The target is a nucleotidyltransferase domain-containing protein from Salibacter.

Target sequence: MDHGLTQFTIDRIREILGRYPQVQKAILIGDRARGDYGDKTDIELALEGKDIDISLLFMIDNDLVDLLLPYEVDLIRFSRVKNPELKKHIEEEGETLFEK

Starting minibinder sequence: MEKEKIKEVKEDLEKILKLIKRSNEPDSKGFASVIESIIEVLEKNDKFDPLRKNMPKFRADFERAKEELTNRFDQRLVDFASRKLEVYFKYGLI

The two are predicted to dock like this:
């Protein structure tokens, strides 16, 4: 999958996600997963796991902001996805970037 | 279905509000007020349409609330809350 991210960036994101035992899997979704990106296209991740509440998402977000990337990393909880079209997009076009 | 999603969004917003209030910073009152206003819209309507229609107003309110803050952690919390709400609409999670 061509998402325009360097392995260095992926490894930094993986290191951060690995700090949180609640996070079991992270799936790249959206424009980068579709190959529709530029240098500043945001990273969008669907997180899978147990007990991922909004407070945990903020803690993860705060760590990601410290990477000083030239784009945002937006986090959603896969368990909260109800839209069948989005679910299908994640399952068919998503790329797993992190998995325990 | 929509009522259950509204409950989930309200719960997220209430937890964010709790984080804001833990600091007890006087300059965070504007931020807390924005979150409380969004919760009130959701409570009164049981539908996302009124929130969706008011998003430009709330977006501006978040920017004004951020301008009042000097604490970096609180500024990041404003940005997080604002982005989270936008993501909810972008992906149809609301």

Every structure and every effect on binding described here comes from computation, not from experiment.

## Positions 16, 80 and 84

The binder's Ile16, in helix 1, and Phe80 and Lys84, in helix 4, all touch the target's Ile54. Phe80 also meets target Leu57, Phe58 and Asp61, while Lys84 hydrogen-bonds to the backbone of target Leu75. Does mutating isoleucine 16 to glutamine, phenylalanine 80 to isoleucine and lysine 84 to glutamate weaken the interaction?

Yes, the predicted interaction weakens greatly, and the variant finds no reliable placement. Disturbing three neighbors of one hydrophobic patch may be too much. The starting design remains the parent, the best design so far.

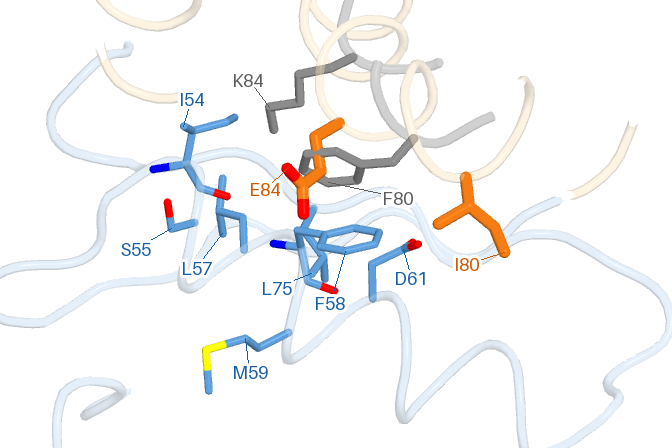
Lysine 84 to glutamate and phenylalanine 80 to isoleucine, laid onto the parent's pose near target Ile54, Phe58 and Leu75, with old side chains gray, new ones orange and target residues blue. The close-ups each come from a single predicted structure, whose polar contacts are dashed; some don't hold up in repeat predictions, and the text doesn't count them.

## Positions 19, 80 and 83

Binder Leu19, in helix 1, grazes target Ser55. Arg83, a helical turn beyond Phe80, forms salt bridges with target Asp61, Glu72 and Asp74. What follows for target engagement from leucine 19 to tyrosine, phenylalanine 80 to tyrosine and arginine 83 to tyrosine?

Engagement is predicted to be far weaker. Tyr19 makes no lasting contact and Tyr80 keeps the old packing, but Tyr83 reaches only target Asp74. A neutral ring is probably a poor substitute for a positive charge among three carboxylates.

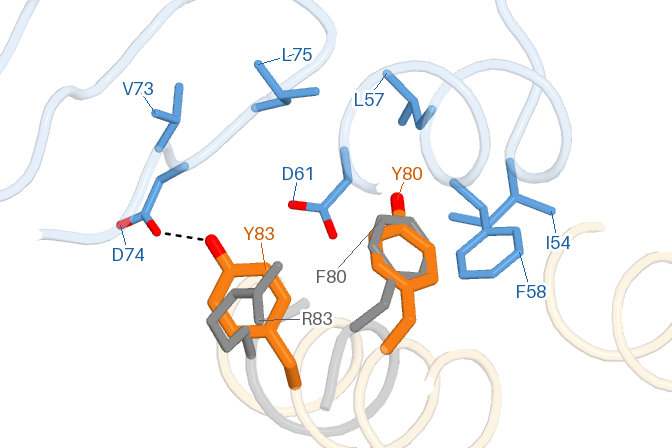
Phenylalanine 80 to tyrosine and arginine 83 to tyrosine, near target Phe58, Asp61 and Asp74.

## Positions 5, 88 and 90

Lys5, in binder helix 1, rests against target Lys82. In helix 4, Tyr88 brushes target Ile54 and Arg77, and Lys90 pairs with target Glu44. With lysine 5 to glutamate, tyrosine 88 to valine and lysine 90 to valine, does the variant hold on more tightly?

Seemingly not; its modelled grip loosens sharply. Glu5 still touches target Lys82, but neither valine keeps a contact, and binder Phe73 and Arg76 leave target Phe58. The lost Glu44 salt bridge may contribute.

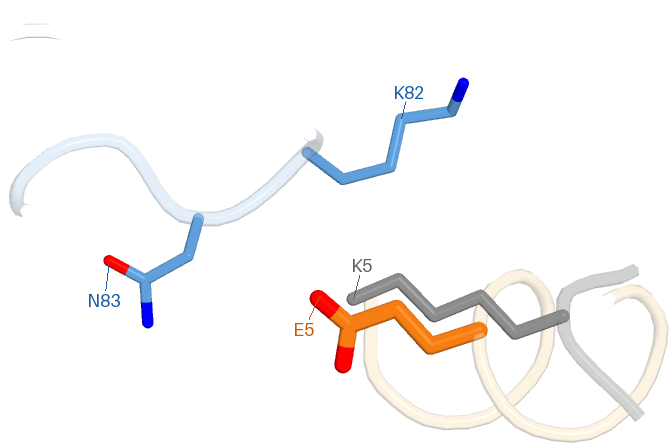
Lysine 5 to glutamate, beside target Lys82 and Asn83.

## Positions 73, 77 and 80

Phe73, Leu77 and Phe80 line binder helix 4, all against target Phe58. Do phenylalanine 73 to arginine, leucine 77 to phenylalanine and phenylalanine 80 to tryptophan weaken the interaction?

Yes, the computed interaction is weaker. Phe77 and Trp80 keep their predecessors' partners, but Arg73 has no stable contact and binder Arg76 slips off target Phe58. Bulkier rings apparently do not make up for thinner coverage of that residue.

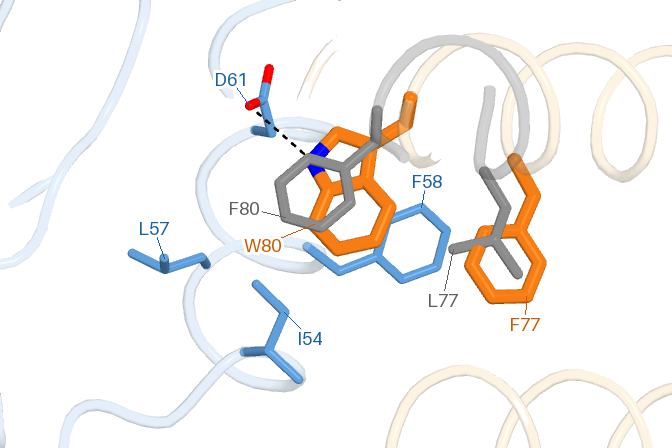
Phenylalanine 80 to tryptophan and leucine 77 to phenylalanine, near target Ile54, Leu57 and Phe58.

## Positions 73, 87 and 89

Along binder helix 4, Phe73 touches target Phe58, Val87 touches target Asp74, and Phe89 has no regular partner. How should engagement respond to phenylalanine 73 to tyrosine, valine 87 to leucine and phenylalanine 89 to glutamate?

Probably with no real change, by the prediction, so the parent stays. Tyr73 and Leu87 preserve the packing, and Glu89 remains out of contact. Binder Arg83 trades target Asp61 and Glu72 for Asp42, suggesting some freedom in which acids it pairs with.

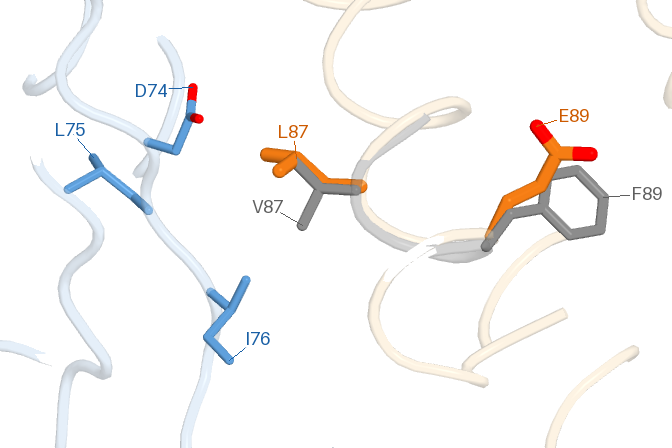
Valine 87 to leucine and phenylalanine 89 to glutamate, with target Asp74, Leu75 and Ile76.

## Positions 73, 80 and 83

Binder Phe73 and Phe80 meet the target's hydrophobic patch, and Arg83 its acidic cluster. Does a variant carrying phenylalanine 73 to glutamine, phenylalanine 80 to arginine and arginine 83 to asparagine grip more tightly?

Seemingly not; the predicted grip is much looser. Arg80 retains target Phe58 and Asp61 but misses Ile54 and Leu57, while Gln73 and Asn83 only skim the surface. Giving up hydrophobic packing and salt bridges together is the likely cost.

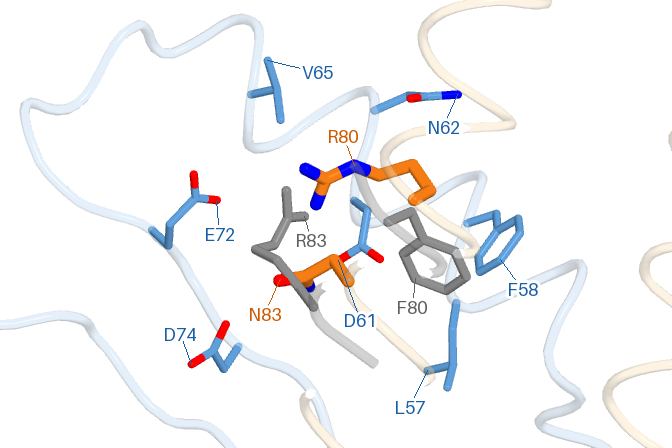
Phenylalanine 80 to arginine and arginine 83 to asparagine, near target Phe58, Asp61 and Asp74.

## Positions 15, 76 and 83

Lys15, in binder helix 1, pairs with target Asp53 and touches Ile54. Arg76, in helix 4, packs against target Phe58, hydrogen-bonds to Asn62 and pairs with Asp66; Arg83 faces the acidic cluster. Is the interaction weakened by lysine 15 to methionine, arginine 76 to asparagine and arginine 83 to lysine?

Yes, the prediction is for weaker binding. Met15 touches target Ile54 and Ser55, Asn76 keeps Phe58 and Asn62, and Lys83 keeps Asp61 and Glu72. Each gives up a salt bridge, which may explain the decline, although binder Arg72 takes over target Asp66.

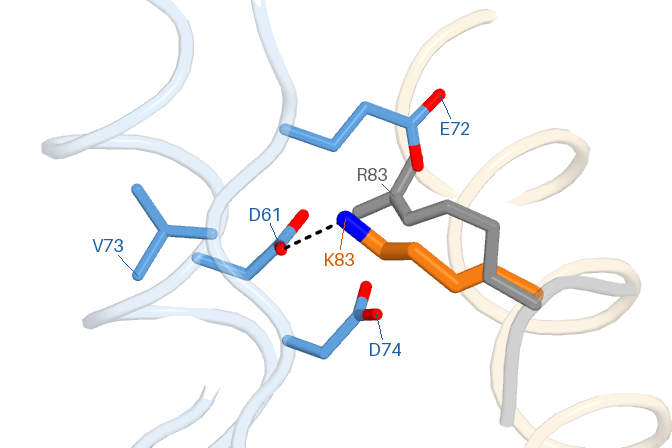
Arginine 83 to lysine, among target Asp61, Glu72 and Asp74.

## Positions 5, 8 and 73

In binder helix 1, Lys5 touches target Lys82 and Glu8 pairs with target Arg80; in helix 4, Phe73 meets target Phe58. What would lysine 5 to isoleucine, glutamate 8 to tyrosine and phenylalanine 73 to leucine do to engagement?

Predicted engagement stays about level, and the parent is kept. Ile5 loses contact, Tyr8 lies against target Arg80 and Lys82, and Leu73 still covers Phe58. Binder Glu11 and Glu4 now pair with those two basic target residues, perhaps compensating.

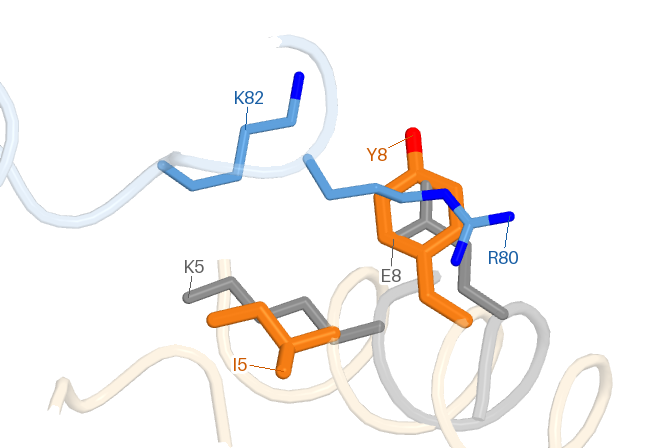
Glutamate 8 to tyrosine and lysine 5 to isoleucine, by target Arg80 and Lys82.

## Positions 12, 15 and 76

Asp12, in binder helix 1, touches target Ile54 and pairs with Arg77 and Arg80. Binder Lys15 and Arg76 pair with target Asp53 and Asp66, respectively. Do aspartate 12 to glutamate, lysine 15 to arginine and arginine 76 to leucine give a tighter hold?

Seemingly not; the computed hold slackens greatly. Glu12 keeps its partners, but Arg15 misses target Asp53. Leu76 packs against target Phe58, Asn62 and Val65, yet can form neither the hydrogen bond nor the salt bridge. Those polar losses plausibly outweigh the added packing.

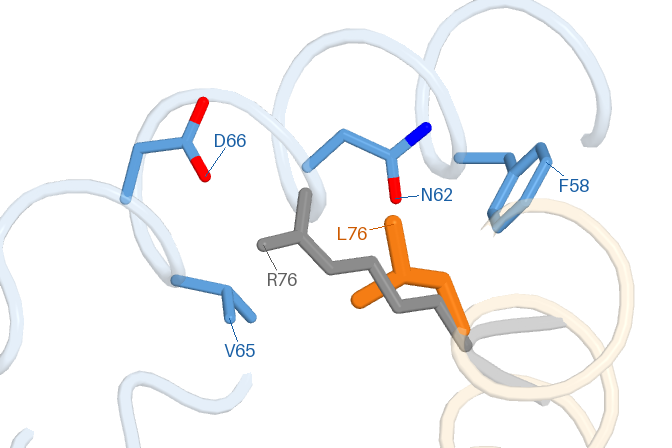
Arginine 76 to leucine, near target Phe58, Asn62, Val65 and Asp66.

## Positions 80, 83 and 91

Binder Phe80 covers the hydrophobic patch and Arg83 meets the acids. Farther along helix 4, Tyr91 packs against target Ile29, Glu44 and Leu86, hydrogen-bonding to Glu44. Will phenylalanine 80 to leucine, arginine 83 to glutamine and tyrosine 91 to tryptophan weaken the interaction?

Yes, predicted binding falls steeply, and no dependable pose emerges. Losing both the ring at 80 and the charge at 83 could account for this, leaving the tryptophan's own effect unknown.

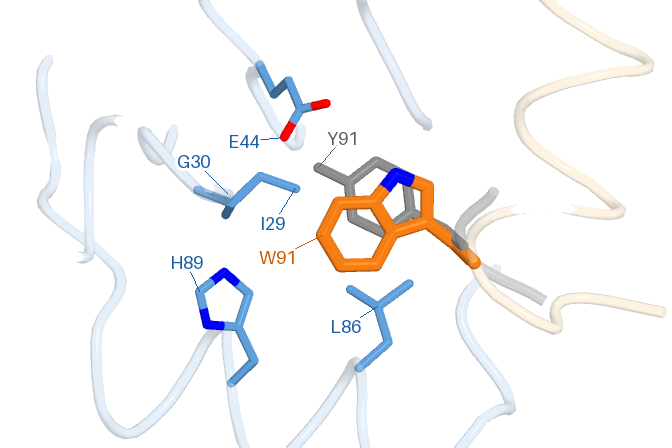
Tyrosine 91 to tryptophan, near target Ile29, Glu44 and Leu86.

## Positions 73, 84 and 93

Binder Phe73 touches target Phe58, Lys84 meets target Ile54 and the Leu75 backbone, and Leu93, in the tail after helix 4, touches target Ile76 and Val81. How does engagement fare with phenylalanine 73 to tyrosine, lysine 84 to glutamine and leucine 93 to glutamate?

It is predicted to strengthen, and this variant becomes the parent. Tyr73 and Gln84 preserve the old contacts. Glu93 packs against target Val81 and Leu86 and hydrogen-bonds to the backbone of Lys82 and Asn83. Those bonds may help, as may removing a positive charge near target Arg77, but no mutation is tested alone.

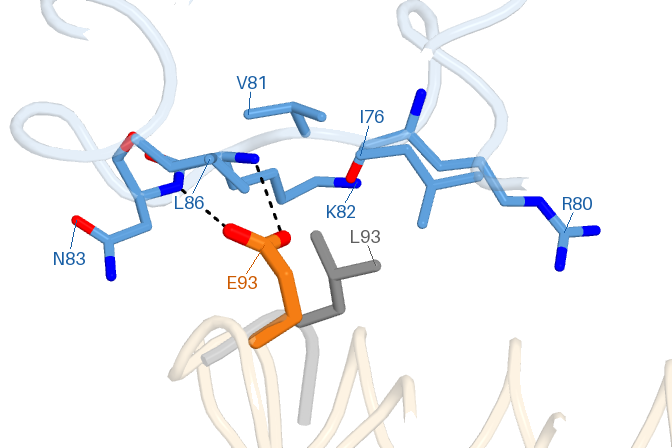
Leucine 93 to glutamate, beside target Val81, Lys82, Asn83 and Leu86.

## Positions 77, 83 and 84

In the new parent, Leu77 touches target Phe58, Gln84 bonds to the target's Leu75 backbone, and Arg83 adds a bond to the target's Val73 backbone to its salt bridges. Does the binder cling more tightly with leucine 77 to methionine, arginine 83 to alanine and glutamine 84 to arginine?

Seemingly not; the modelled grip is far looser, with no convincing placement. Alanine cannot pair with the acids, and Arg84 would restore a positive charge near target Arg77; either could hurt.

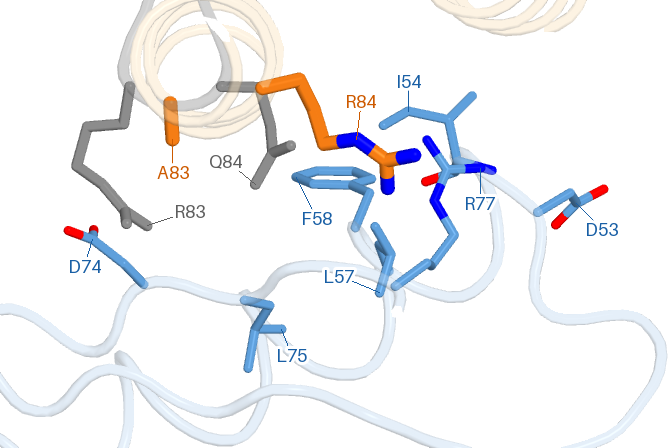
Glutamine 84 to arginine and arginine 83 to alanine, laid onto the parent's pose near target Asp74, Leu75 and Arg77.

## Positions 5, 77 and 80

Binder Lys5 now hydrogen-bonds to the backbone of target Arg80, while Leu77 and Phe80 share target Phe58. Do lysine 5 to glutamate, leucine 77 to isoleucine and phenylalanine 80 to methionine weaken the interaction?

Yes, the expected loss is large. Glu5 rests on target Lys82, Ile77 scarcely reaches Phe58, and Met80 loses Ile54 and Leu57. Hydrophobic character alone appears insufficient here; shape probably matters too.

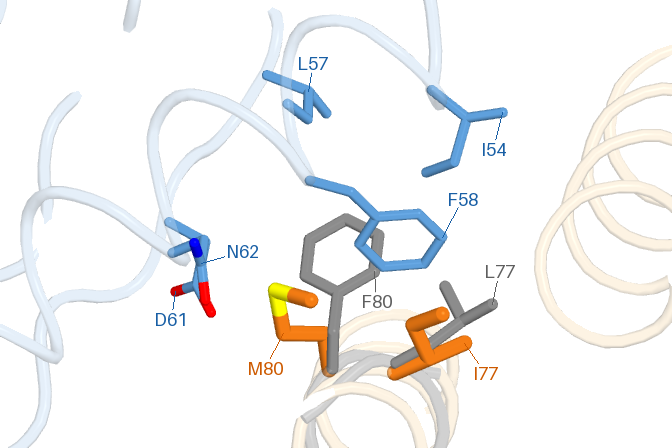
Phenylalanine 80 to methionine and leucine 77 to isoleucine, near target Ile54, Leu57 and Phe58.

## Positions 11, 80 and 84

Glu11, in binder helix 1, has no regular partner, while Phe80 and Gln84 both touch target Ile54. What happens to engagement with glutamate 11 to glutamine, phenylalanine 80 to methionine and glutamine 84 to asparagine?

It is predicted to be much weaker, and the binder shifts. Gln11 stays out of contact and Met80 reaches the hydrophobic patch, but Asn84 loses the bond to target Leu75, perhaps because it is shorter. Binder Arg76 abandons its usual partners for target Asp61 and Glu72.

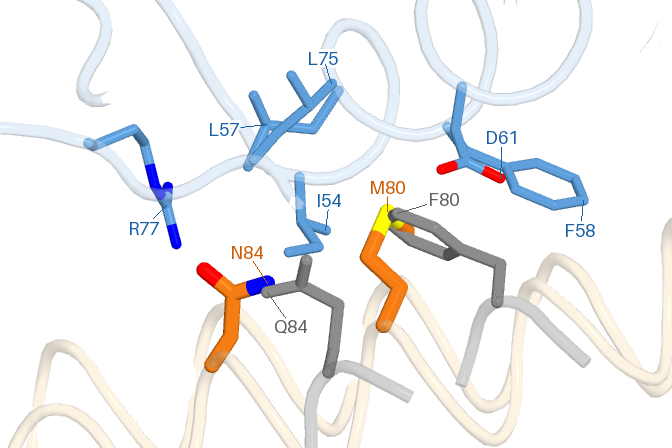
Phenylalanine 80 to methionine and glutamine 84 to asparagine, near target Ile54, Phe58 and Leu75.

## Positions 73, 80 and 92

Binder Tyr73 and Phe80 lie against target Phe58, and Gly92, ending helix 4, grazes target Asn83. Is the hold tighter after tyrosine 73 to phenylalanine, phenylalanine 80 to arginine and glycine 92 to glutamate?

Seemingly not; the predicted hold loosens. Phe73 moves to target Asn62, and Glu92 gains a salt bridge with target Arg80. The binder's Arg80 takes the Leu75 backbone bond from Gln84 but again misses target Ile54 and Leu57, a likely source of the loss.

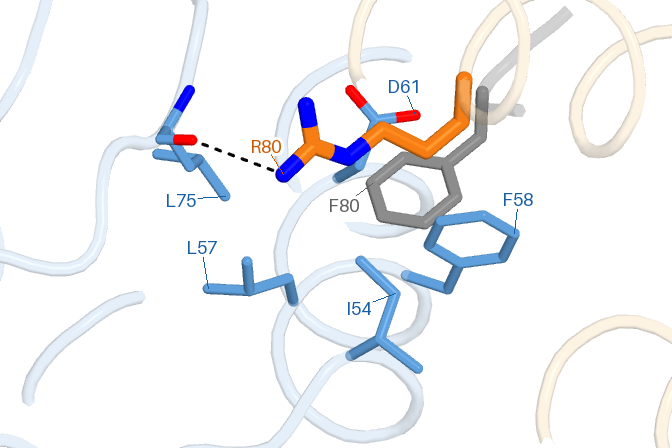
Phenylalanine 80 to arginine, near target Phe58, Asp61 and Leu75.

## Positions 5, 15 and 19

Along binder helix 1, Lys5 bonds to the target's Arg80 backbone, Lys15 pairs with target Asp53, and Leu19 brushes target Ser55 and Phe58. Do lysine 5 to glutamine, lysine 15 to tyrosine and leucine 19 to arginine weaken the interaction?

No, the computed interaction is essentially unaffected, and the parent stands. Gln5 touches target Lys82, Tyr15 covers Ile54 and Ser55, and Arg19 reaches Phe58. The Asp53 salt bridge seems dispensable, at least with this new packing.

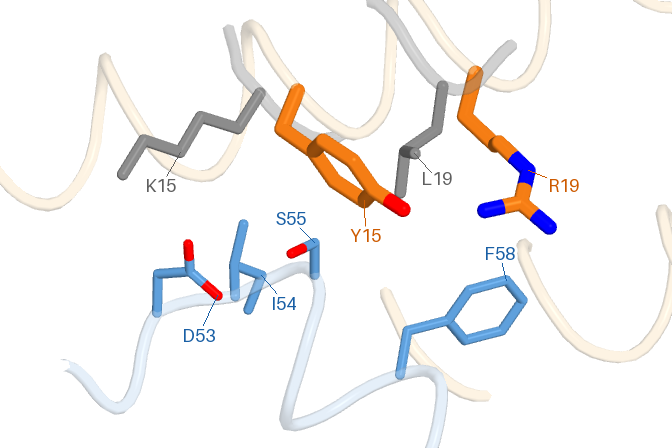
Lysine 15 to tyrosine and leucine 19 to arginine, near target Asp53, Ile54, Ser55 and Phe58.

## Positions 4, 84 and 88

Glu4, in binder helix 1, has no steady partner. Gln84 bonds to the target's Leu75 backbone, and Tyr88 skims target Ile54 and Arg77. What consequence do glutamate 4 to glutamine, glutamine 84 to leucine and tyrosine 88 to phenylalanine have for engagement?

Probably far weaker engagement, according to the prediction. Gln4 and Phe88 make no lasting contact, and Leu84 only grazes target Ile54. Leucine's side chain cannot hydrogen-bond, which may be the main loss, though the missing hydroxyl at 88 could also count.

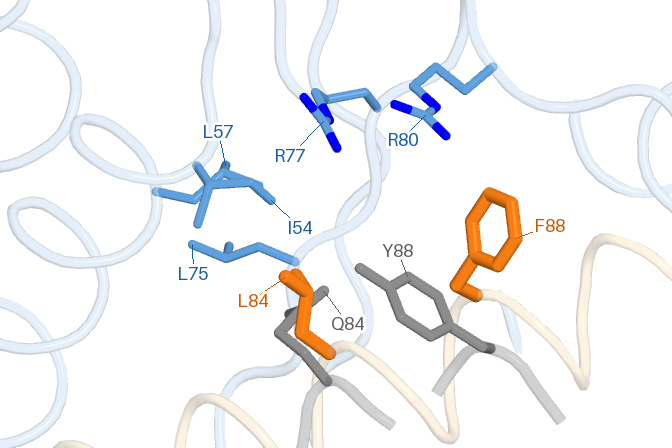
Glutamine 84 to leucine and tyrosine 88 to phenylalanine, near target Ile54, Leu75 and Arg77.

## Positions 41, 82 and 91

Neither Val41, in binder helix 2, nor Ser82, in helix 4, holds a target contact. Tyr91 meets target Ile29, Glu44, Ile76 and Leu86. Does the variant with valine 41 to isoleucine, serine 82 to arginine and tyrosine 91 to tryptophan hold on more tightly?

Seemingly yes; predicted binding improves, and all three mutations are kept. Ile41 stays out of contact, while Arg82 pairs with target Glu72. Trp91 retains the tyrosine's partners and its Glu44 hydrogen bond, and adds target Gly30, His89 and Ile90. A better-filled pocket and the extra salt bridge may both help. The earlier loss with Trp91 therefore probably came from the accompanying mutations at 80 and 83.

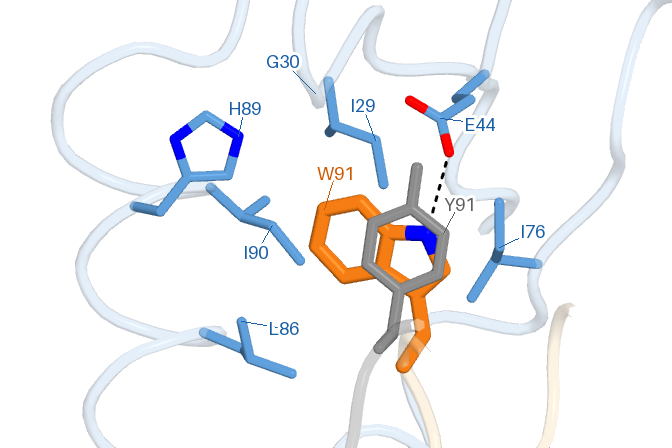
Tyrosine 91 to tryptophan, among target Ile29, Gly30, Glu44, Ile76, Leu86, His89 and Ile90.

## What the predictions favor

This last variant is the best overall, differing from the start by Ile41, Tyr73, Arg82, Gln84, Trp91 and Glu93.

Final sequence: MEKEKIKEVKEDLEKILKLIKRSNEPDSKGFASVIESIIEILEKNDKFDPLRKNMPKFRADFERAKEELTNRYDQRLVDFARRQLEVYFKWGEI

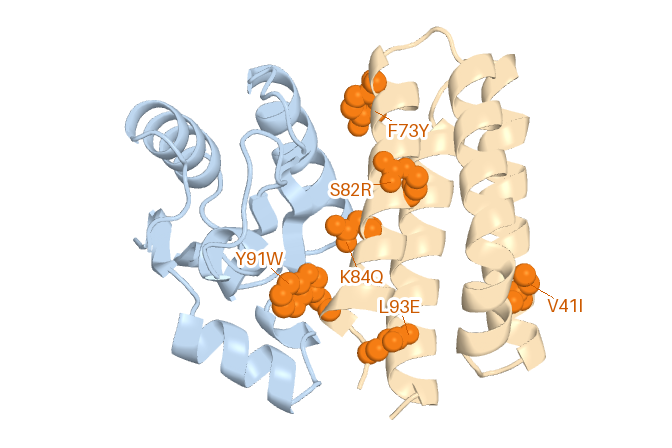
The final complex, with the target pale blue, the binder pale orange and side chains that differ from the start shown as orange spheres.

Because mutations come in groups, each position's preference is an inference. The predictions favor an interface carried by binder helix 4. Against the target's Ile54, Leu57 and Phe58, they favor phenylalanine at 80, supported by leucine at 77 and an aromatic residue or leucine at 73. Toward the target's acids, they favor arginine at 76 and 83, and possibly 82, with lysine at 90 facing Glu44.

Glutamine at 84 suits the target's Leu75 backbone, tryptophan at 91 suits the pocket around target Ile29 and Leu86, and glutamate at 93 may help beside the target's Val81 to Asn83. Binder helix 1 is more forgiving at 5, 8, 15 and 19, though the better designs all keep an acid at 12, facing target Arg77 and Arg80.

The changes to avoid are replacing binder Phe80, Arg76 or Arg83, and putting a shorter, purely hydrophobic or charged side chain in place of Gln84. Every variant that does so is predicted to bind more weakly than its parent.